# A nanobody against a HEPN domain-containing protein

This site on a bacterial HEPN domain-containing protein mixes several kinds of chemistry. Its helices and loops place nonpolar side chains beside acidic and basic ones, along with exposed backbone. A binder has to cover that surface while replacing the hydrogen bonds that polar groups lose as water is displaced.

Target sequence: MDDLSRQWAERAQYDLDTADAMFKAERHLYVLFCCQQAVEKALKAVIVKKTGELPPRIHNLLRLAETAGMQSSEEQIDLFTKLSAYYIQTCYPEEIMAAGAGTTPELAREALGRTERTVKWVLSILQ

Starting nanobody sequence: QVQLVESGGGLVQPGRSLRLSCAASGYTISFLSAAWYRQAPGKQRELVASIGFSGSTKYADSVKGRFTISRDNGKNTVYLQMNSLKPEDTAVYYCNVGLGLYWGQGTQVTVSS

All structures and binding outcomes here are computed predictions, with no measurement to confirm them. Residues are numbered sequentially along each chain, without an antibody numbering scheme, and belong to the nanobody unless marked as the target's. Each mutant is made from and compared with the parent, meaning the best design so far.

## CDR2 and the edge of CDR1

Q: Evaluate S33→T: is the predicted binding better, worse or equivalent?

A: Better, and this mutant becomes the parent. S33 in CDR1 grazes target T51 and E53, while T33 grazes only target T51. These faint contacts do not explain the gain, though threonine's branched side chain might help steady the local structure.

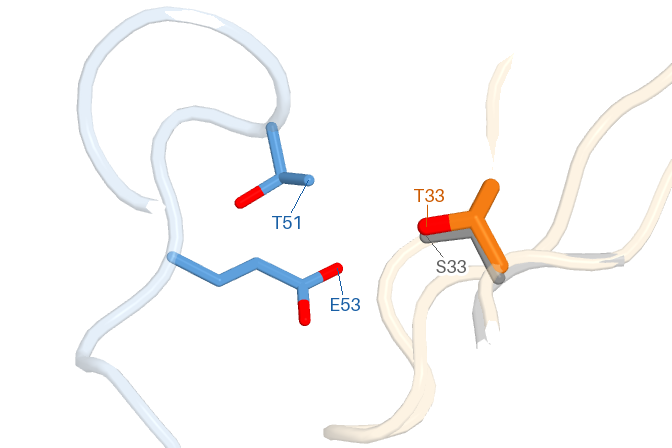
S33→T is shown near target T51 and E53, with the old side chain gray, the new one orange and target residues blue. Dashes in these pictures mark polar contacts in a single prediction; some don't hold up in repeat predictions, and the text doesn't count them.

Q: Is the S54→K mutant expected to bind more tightly or more loosely than the parent?

A: Far more loosely, so S54 stays. This CDR2 serine hydrogen-bonds to target E53 through both backbone and side chain. Lysine keeps the backbone bond and lies against target E53 and L54, while G55 and S56 gain contacts with target E53. Losing the hydroxyl's bond may matter, and lysine forms no salt bridge in return, but the contacts do not account for so large a drop.

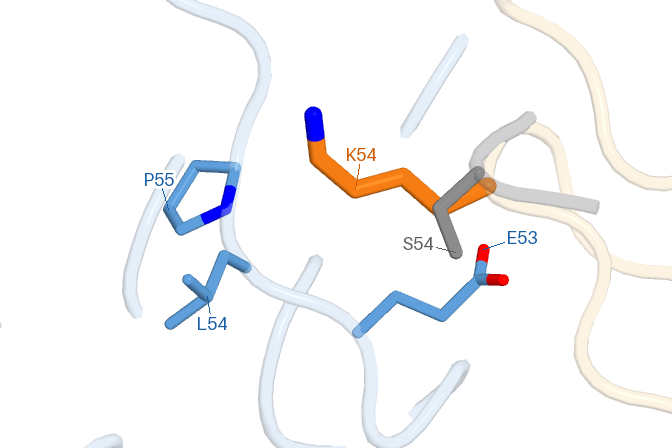
S54→K is shown with target E53, L54 and P55.

Q: Is the nanobody predicted to be a worse binder after G52→L?

A: Yes, far worse, and the change is discarded. G52 in CDR2 only brushes target E53, and with leucine there the model cannot place the nanobody reliably. Glycine takes little room and allows unusual backbone angles, either of which this loop may need.

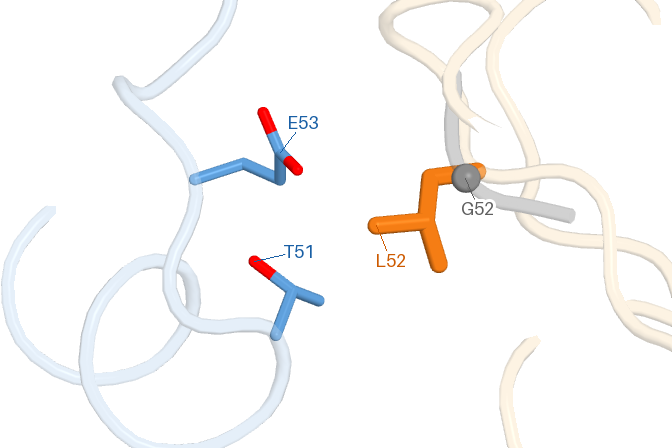
G52→L appears beside target T51 and E53.

## Around the target's glutamates

Q: If I introduce L32→F and L101→M, does computed binding go down?

A: Yes, it drops sharply, and both leucines stay. L32 in CDR1 rests against target E66, and L101 in CDR3 against target E66, G69 and Q71. The mutant has no dependable binding geometry. Both replacements are still nonpolar, which suggests a problem of shape, but this pair cannot show which is responsible.

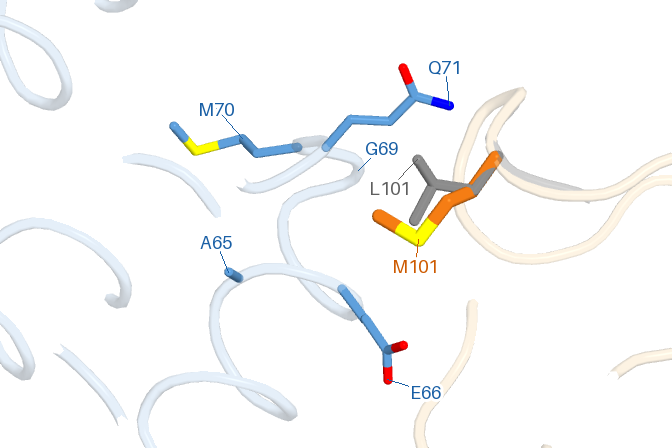
L101→M is laid onto the parent's pose near target E66, G69 and Q71.

Q: Do Y27→K and S54→Q together give a predicted gain in affinity?

A: Yes, modelled affinity improves, and both are carried forward. In CDR1, the hydrogen bond from Y27 to target E66 gives way to a salt bridge and packing from K27. In CDR2, Q54 keeps the backbone bond to target E53 and trades serine's side-chain bond for packing there and a hydrogen bond to the backbone of target L54.

Nearby, F53 gains contact with target P55, and G55 and S56 gain backbone bonds to target E53. Charge pairing and the reach of glutamine's neutral amide are both plausible contributors, and neither is isolated.

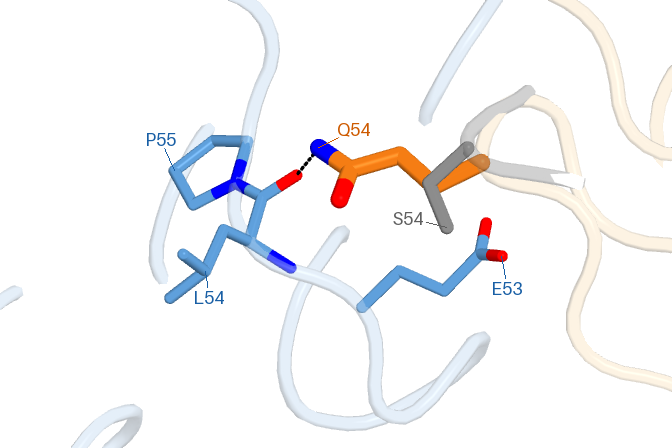
S54→Q is shown with target E53, L54 and P55.

Q: Evaluate G52→T with Y102→I: is the predicted binding better, worse or equivalent?

A: Far worse, so the parent stands. Threonine turns glycine's glancing contact with target E53 into packing and a hydrogen bond, but F53 and Q54 lose their backbone bonds to that residue. In CDR3, isoleucine cannot make tyrosine's hydrogen bond to target E66, and K27 also loses its packing there. The new contacts seem a poor exchange for those lost.

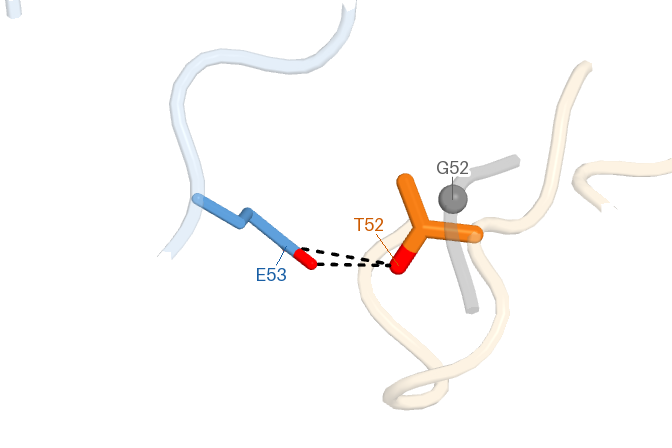
G52→T appears next to target E53.

Q: With G52→N and F53→L, should we expect tighter or looser binding than the parent's?

A: Much looser in the prediction, and neither is kept. While G52 hardly meets the target, F53 nestles among target I47, T51, E53, L54, P55, P56 and T67. The mutant cannot be positioned with confidence. Leucine may fill this largely nonpolar patch less well than a ring, but replacing G52 has already been costly by itself.

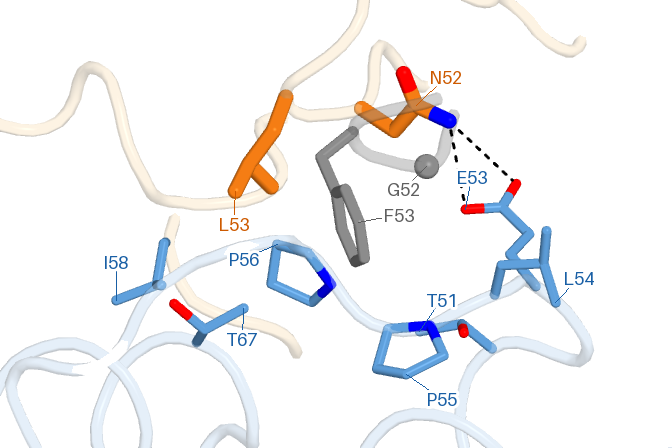
F53→L and G52→N are shown with target residues including T51, E53, P56 and T67.

## The CDR2 turn and CDR3

Q: Does the model make this a worse binder after G55→L and G98→N?

A: Yes, much worse, and both glycines stay. Position 55 in CDR2 keeps its backbone bond to target E53. In CDR3, G98 skims target E66 and G69, whereas N98 hydrogen-bonds to the backbone of target E66. However, K27 and L101 lose packing against target E66, and L99 against target G69. The added bulk may push these neighbours out of place.

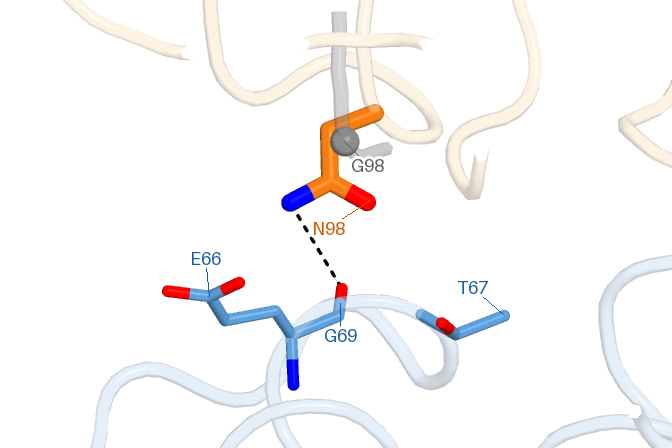
G98→N is shown beside target E66, T67 and G69.

Q: If I introduce G55→L with S56→D, does predicted binding go down?

A: Yes, it drops, and the pair is set aside. Both CDR2 positions keep their backbone bonds to target E53, but D56 lacks serine's side-chain hydrogen bond while still lying against that glutamate. F53 loses contact with target P55, and L32 gains contact with target T67. Repulsion between the two acids is a reasonable explanation, although L55 may share the cost.

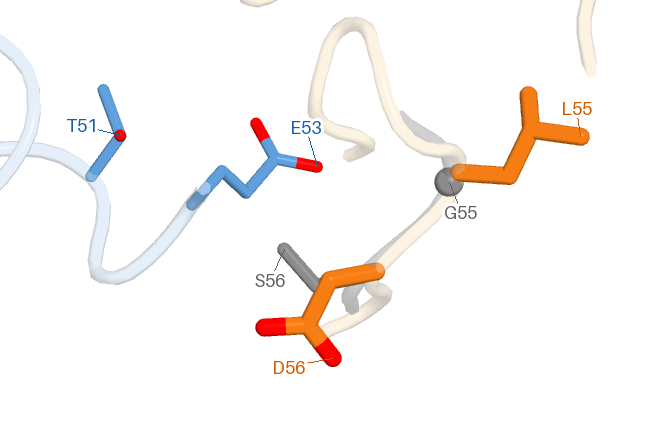
S56→D and G55→L appear with target T51 and E53.

Q: Is L101→M alone predicted to be a gain-of-affinity change?

A: No, it lowers computed affinity, so L101 remains. Methionine preserves leucine's packing against target E66 and G69 but loses target Q71. Branched leucine may fit this surface better than a flexible, unbranched chain. The steeper fall when L32→F accompanies this change hints that F32 also hurts, though the parents differ.

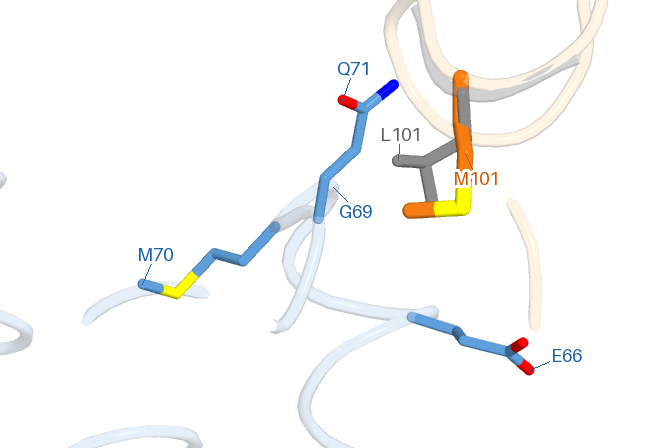
L101→M is shown with target E66, G69, M70 and Q71.

Q: Evaluate F53→N, G98→Y and Y102→H together: better, worse or equivalent?

A: Predicted binding is far worse, and none is retained. The changes replace the widely packed F53 ring with a small amide, add a ring where G98 skims target E66 and G69, and remove the tyrosine that bonds to target E66. No trustworthy complex emerges, so any of them could be at fault.

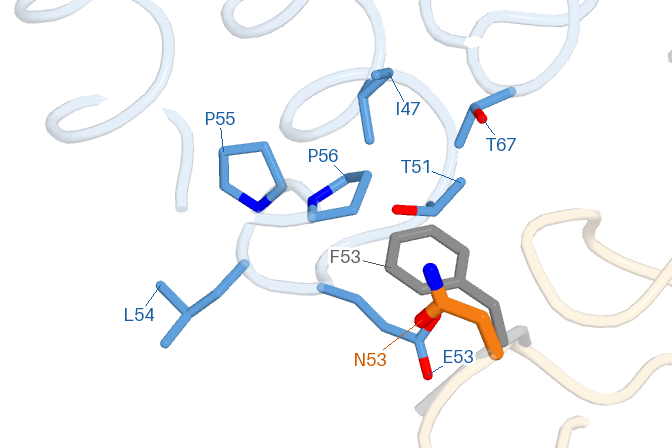
F53→N is laid onto the parent's pose among target residues including I47, T51, P56 and T67.

## CDR1 and its neighbouring loops

Q: Is a mutant with K27→R, F31→Y and G55→H expected to bind more tightly or more loosely?

A: More tightly, and it becomes the parent. R27 keeps the salt bridge to target E66, although it sits near the like charge of target R63. In CDR1, F31 lies against target P56 and R63. Y31 gives up the proline contact but adds hydrogen bonds to target R63 and E66, keeping the backbone bond to target T67. H55 retains glycine's backbone bond to target E53.

The tyrosine hydroxyl seems well suited to this charged stretch of helix, but the gain can be assigned only to the three changes together.

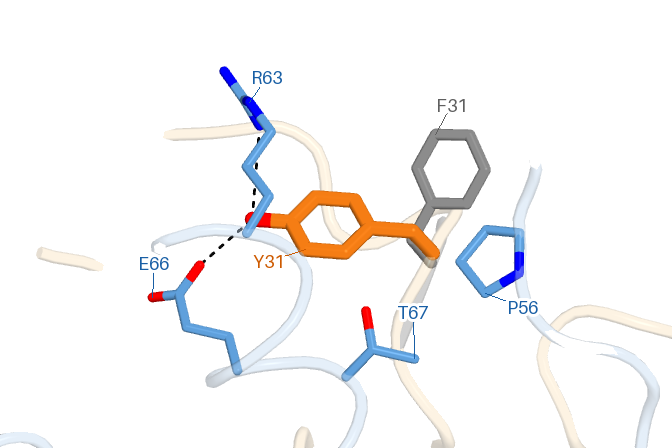
F31→Y is shown with target P56, R63, E66 and T67.

Q: After T28→S, G52→N and Q54→L, is the modelled binding worse than the parent's?

A: Yes, far worse, and the parent is unchanged. T28 in CDR1 has only a faint contact with target R63, as G52 does with target E53. Leucine at position 54 lacks the amide that reaches the backbone of target L54. The mutant's placement is uncertain, but the result fits the earlier losses on replacing G52.

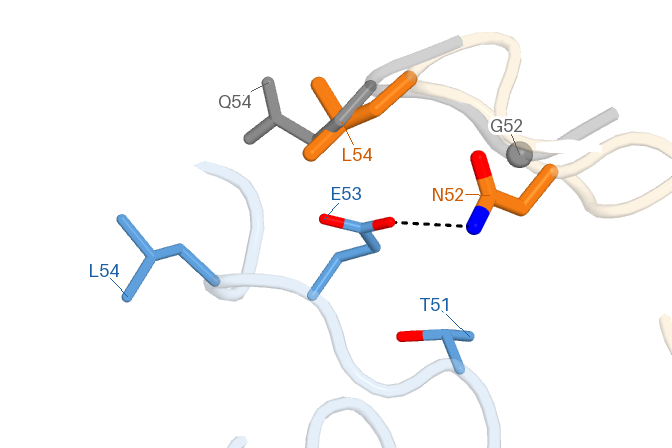
Q54→L and G52→N appear beside target T51, E53 and L54.

Q: If I introduce F53→V and L101→T, does computed binding go down?

A: Yes, steeply, and both are discarded. V53 keeps the backbone bond to target E53 but loses the ring's packing against target I47, T51, E53, P56 and T67. T101 merely grazes target G69, where leucine covers target E66, G69 and Q71. Although Y31 gains packing against target E66, the shorter side chains probably leave too much surface uncovered.

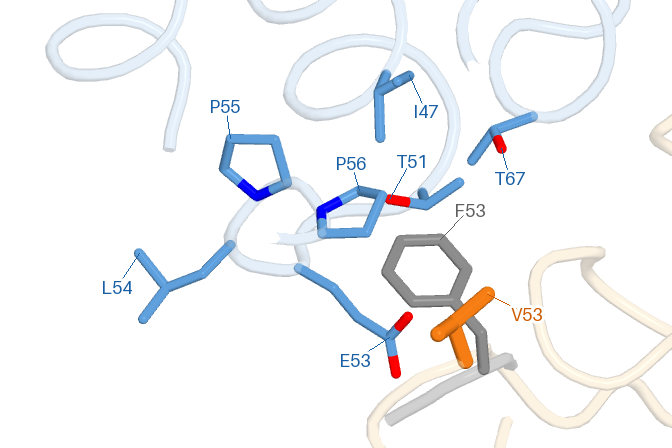
F53→V is shown among target residues including I47, T51, P56 and T67.

Q: Do T28→D, L32→K and L99→K bring a predicted gain in affinity?

A: No, modelled affinity falls greatly, so none is carried forward. In the parent, T28 brushes target R63, L32 rests against target E66, and L99 in CDR3 covers target K50 and G69. No reliable arrangement is found for the mutant. D28 and K32 look complementary in charge to their target neighbours, but taking charges out of water may cost more than pairing returns, and K99 could repel target K50.

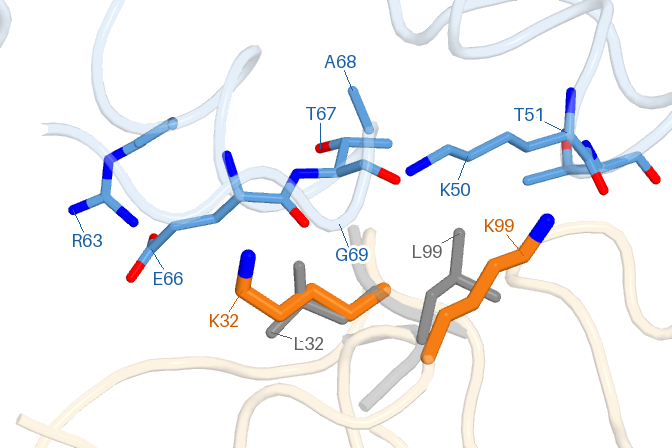
L32→K and L99→K are laid onto the parent's pose near target K50, E66 and G69.

## Where CDR2 and CDR3 meet the target's loops

Q: Evaluate G52→I: is the predicted binding better, worse or equivalent?

A: Far worse, so glycine stays. Where G52 scarcely reaches target E53, isoleucine presses against target T51 and E53. Next door, F53 loses its packing against target I47 and T51 and its backbone bond to target E53. This single change suggests that a side chain at position 52 crowds the ring out of its seat.

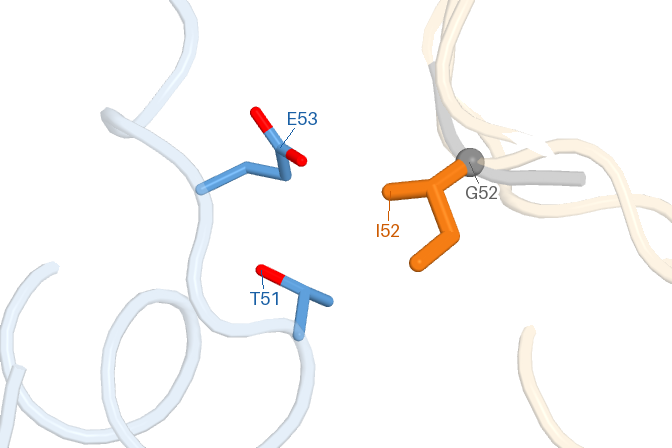
G52→I is shown beside target T51 and E53.

Q: Is the L101→R mutant expected to bind more tightly or more loosely than the parent?

A: More loosely, and leucine is kept. Arginine forms a salt bridge with target E66 and a hydrogen bond to the backbone of target M70, but gives up leucine's packing against target E66, G69 and Q71. The polar bonds probably fail to repay the lost packing and the cost of restraining a long, well-hydrated side chain.

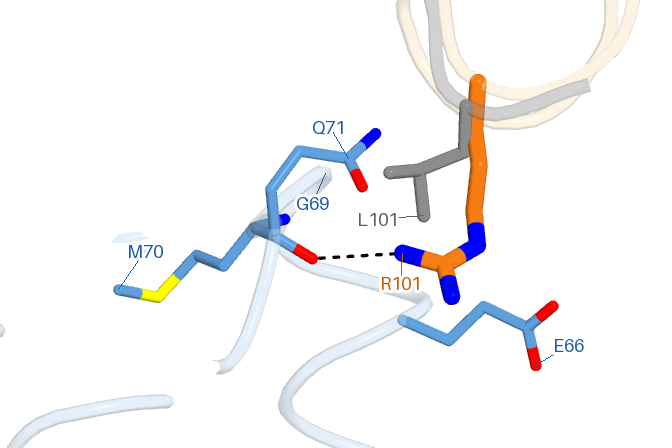
L101→R is shown with target E66, G69, M70 and Q71.

## The whole interface

The best design overall carries Y27→R (by way of lysine), F31→Y, S33→T, S54→Q and G55→H. It is predicted to bind far better than the starting nanobody, and its interface is modelled with confidence.

Final sequence: QVQLVESGGGLVQPGRSLRLSCAASGRTISYLTAAWYRQAPGKQRELVASIGFQHSTKYADSVKGRFTISRDNGKNTVYLQMNSLKPEDTAVYYCNVGLGLYWGQGTQVTVSS

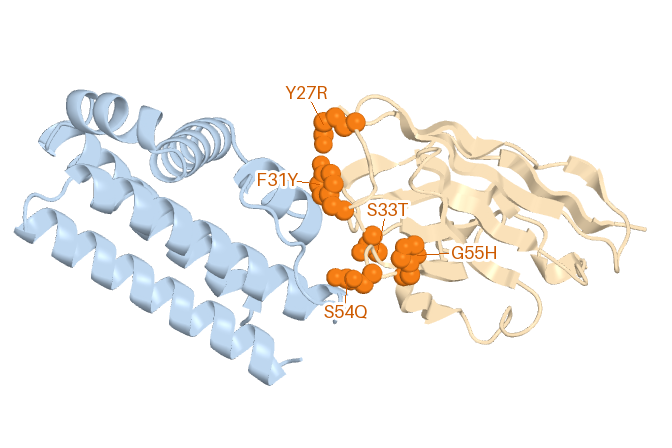
The final complex shows the target in pale blue and the nanobody in pale orange, with side chains that differ from the start as orange spheres.

In CDR2, the predictions favor an aromatic F53 over target I47, T51, P56 and T67, with glycine beside it at position 52. Positions 53 to 56 hold target E53 through backbone hydrogen bonds, supported by the neutral polar side chains of Q54 and S56. Threonine is preferred to serine at nearby position 33.

Around target E66, the favored designs combine a positive side chain at position 27 with hydrogen bonds from Y31 and Y102, although these preferences come from changes made in groups. Leucines at positions 32, 99 and 101 supply packing, with the clearest evidence for L101.

The predictions argue against replacing G52, shrinking F53, placing lysine at position 54 or aspartate at position 56, and exchanging the interface leucines for charged residues. On this target, an added hydrogen bond or salt bridge is not expected to help if it unseats the F53 ring or costs the leucines their packing.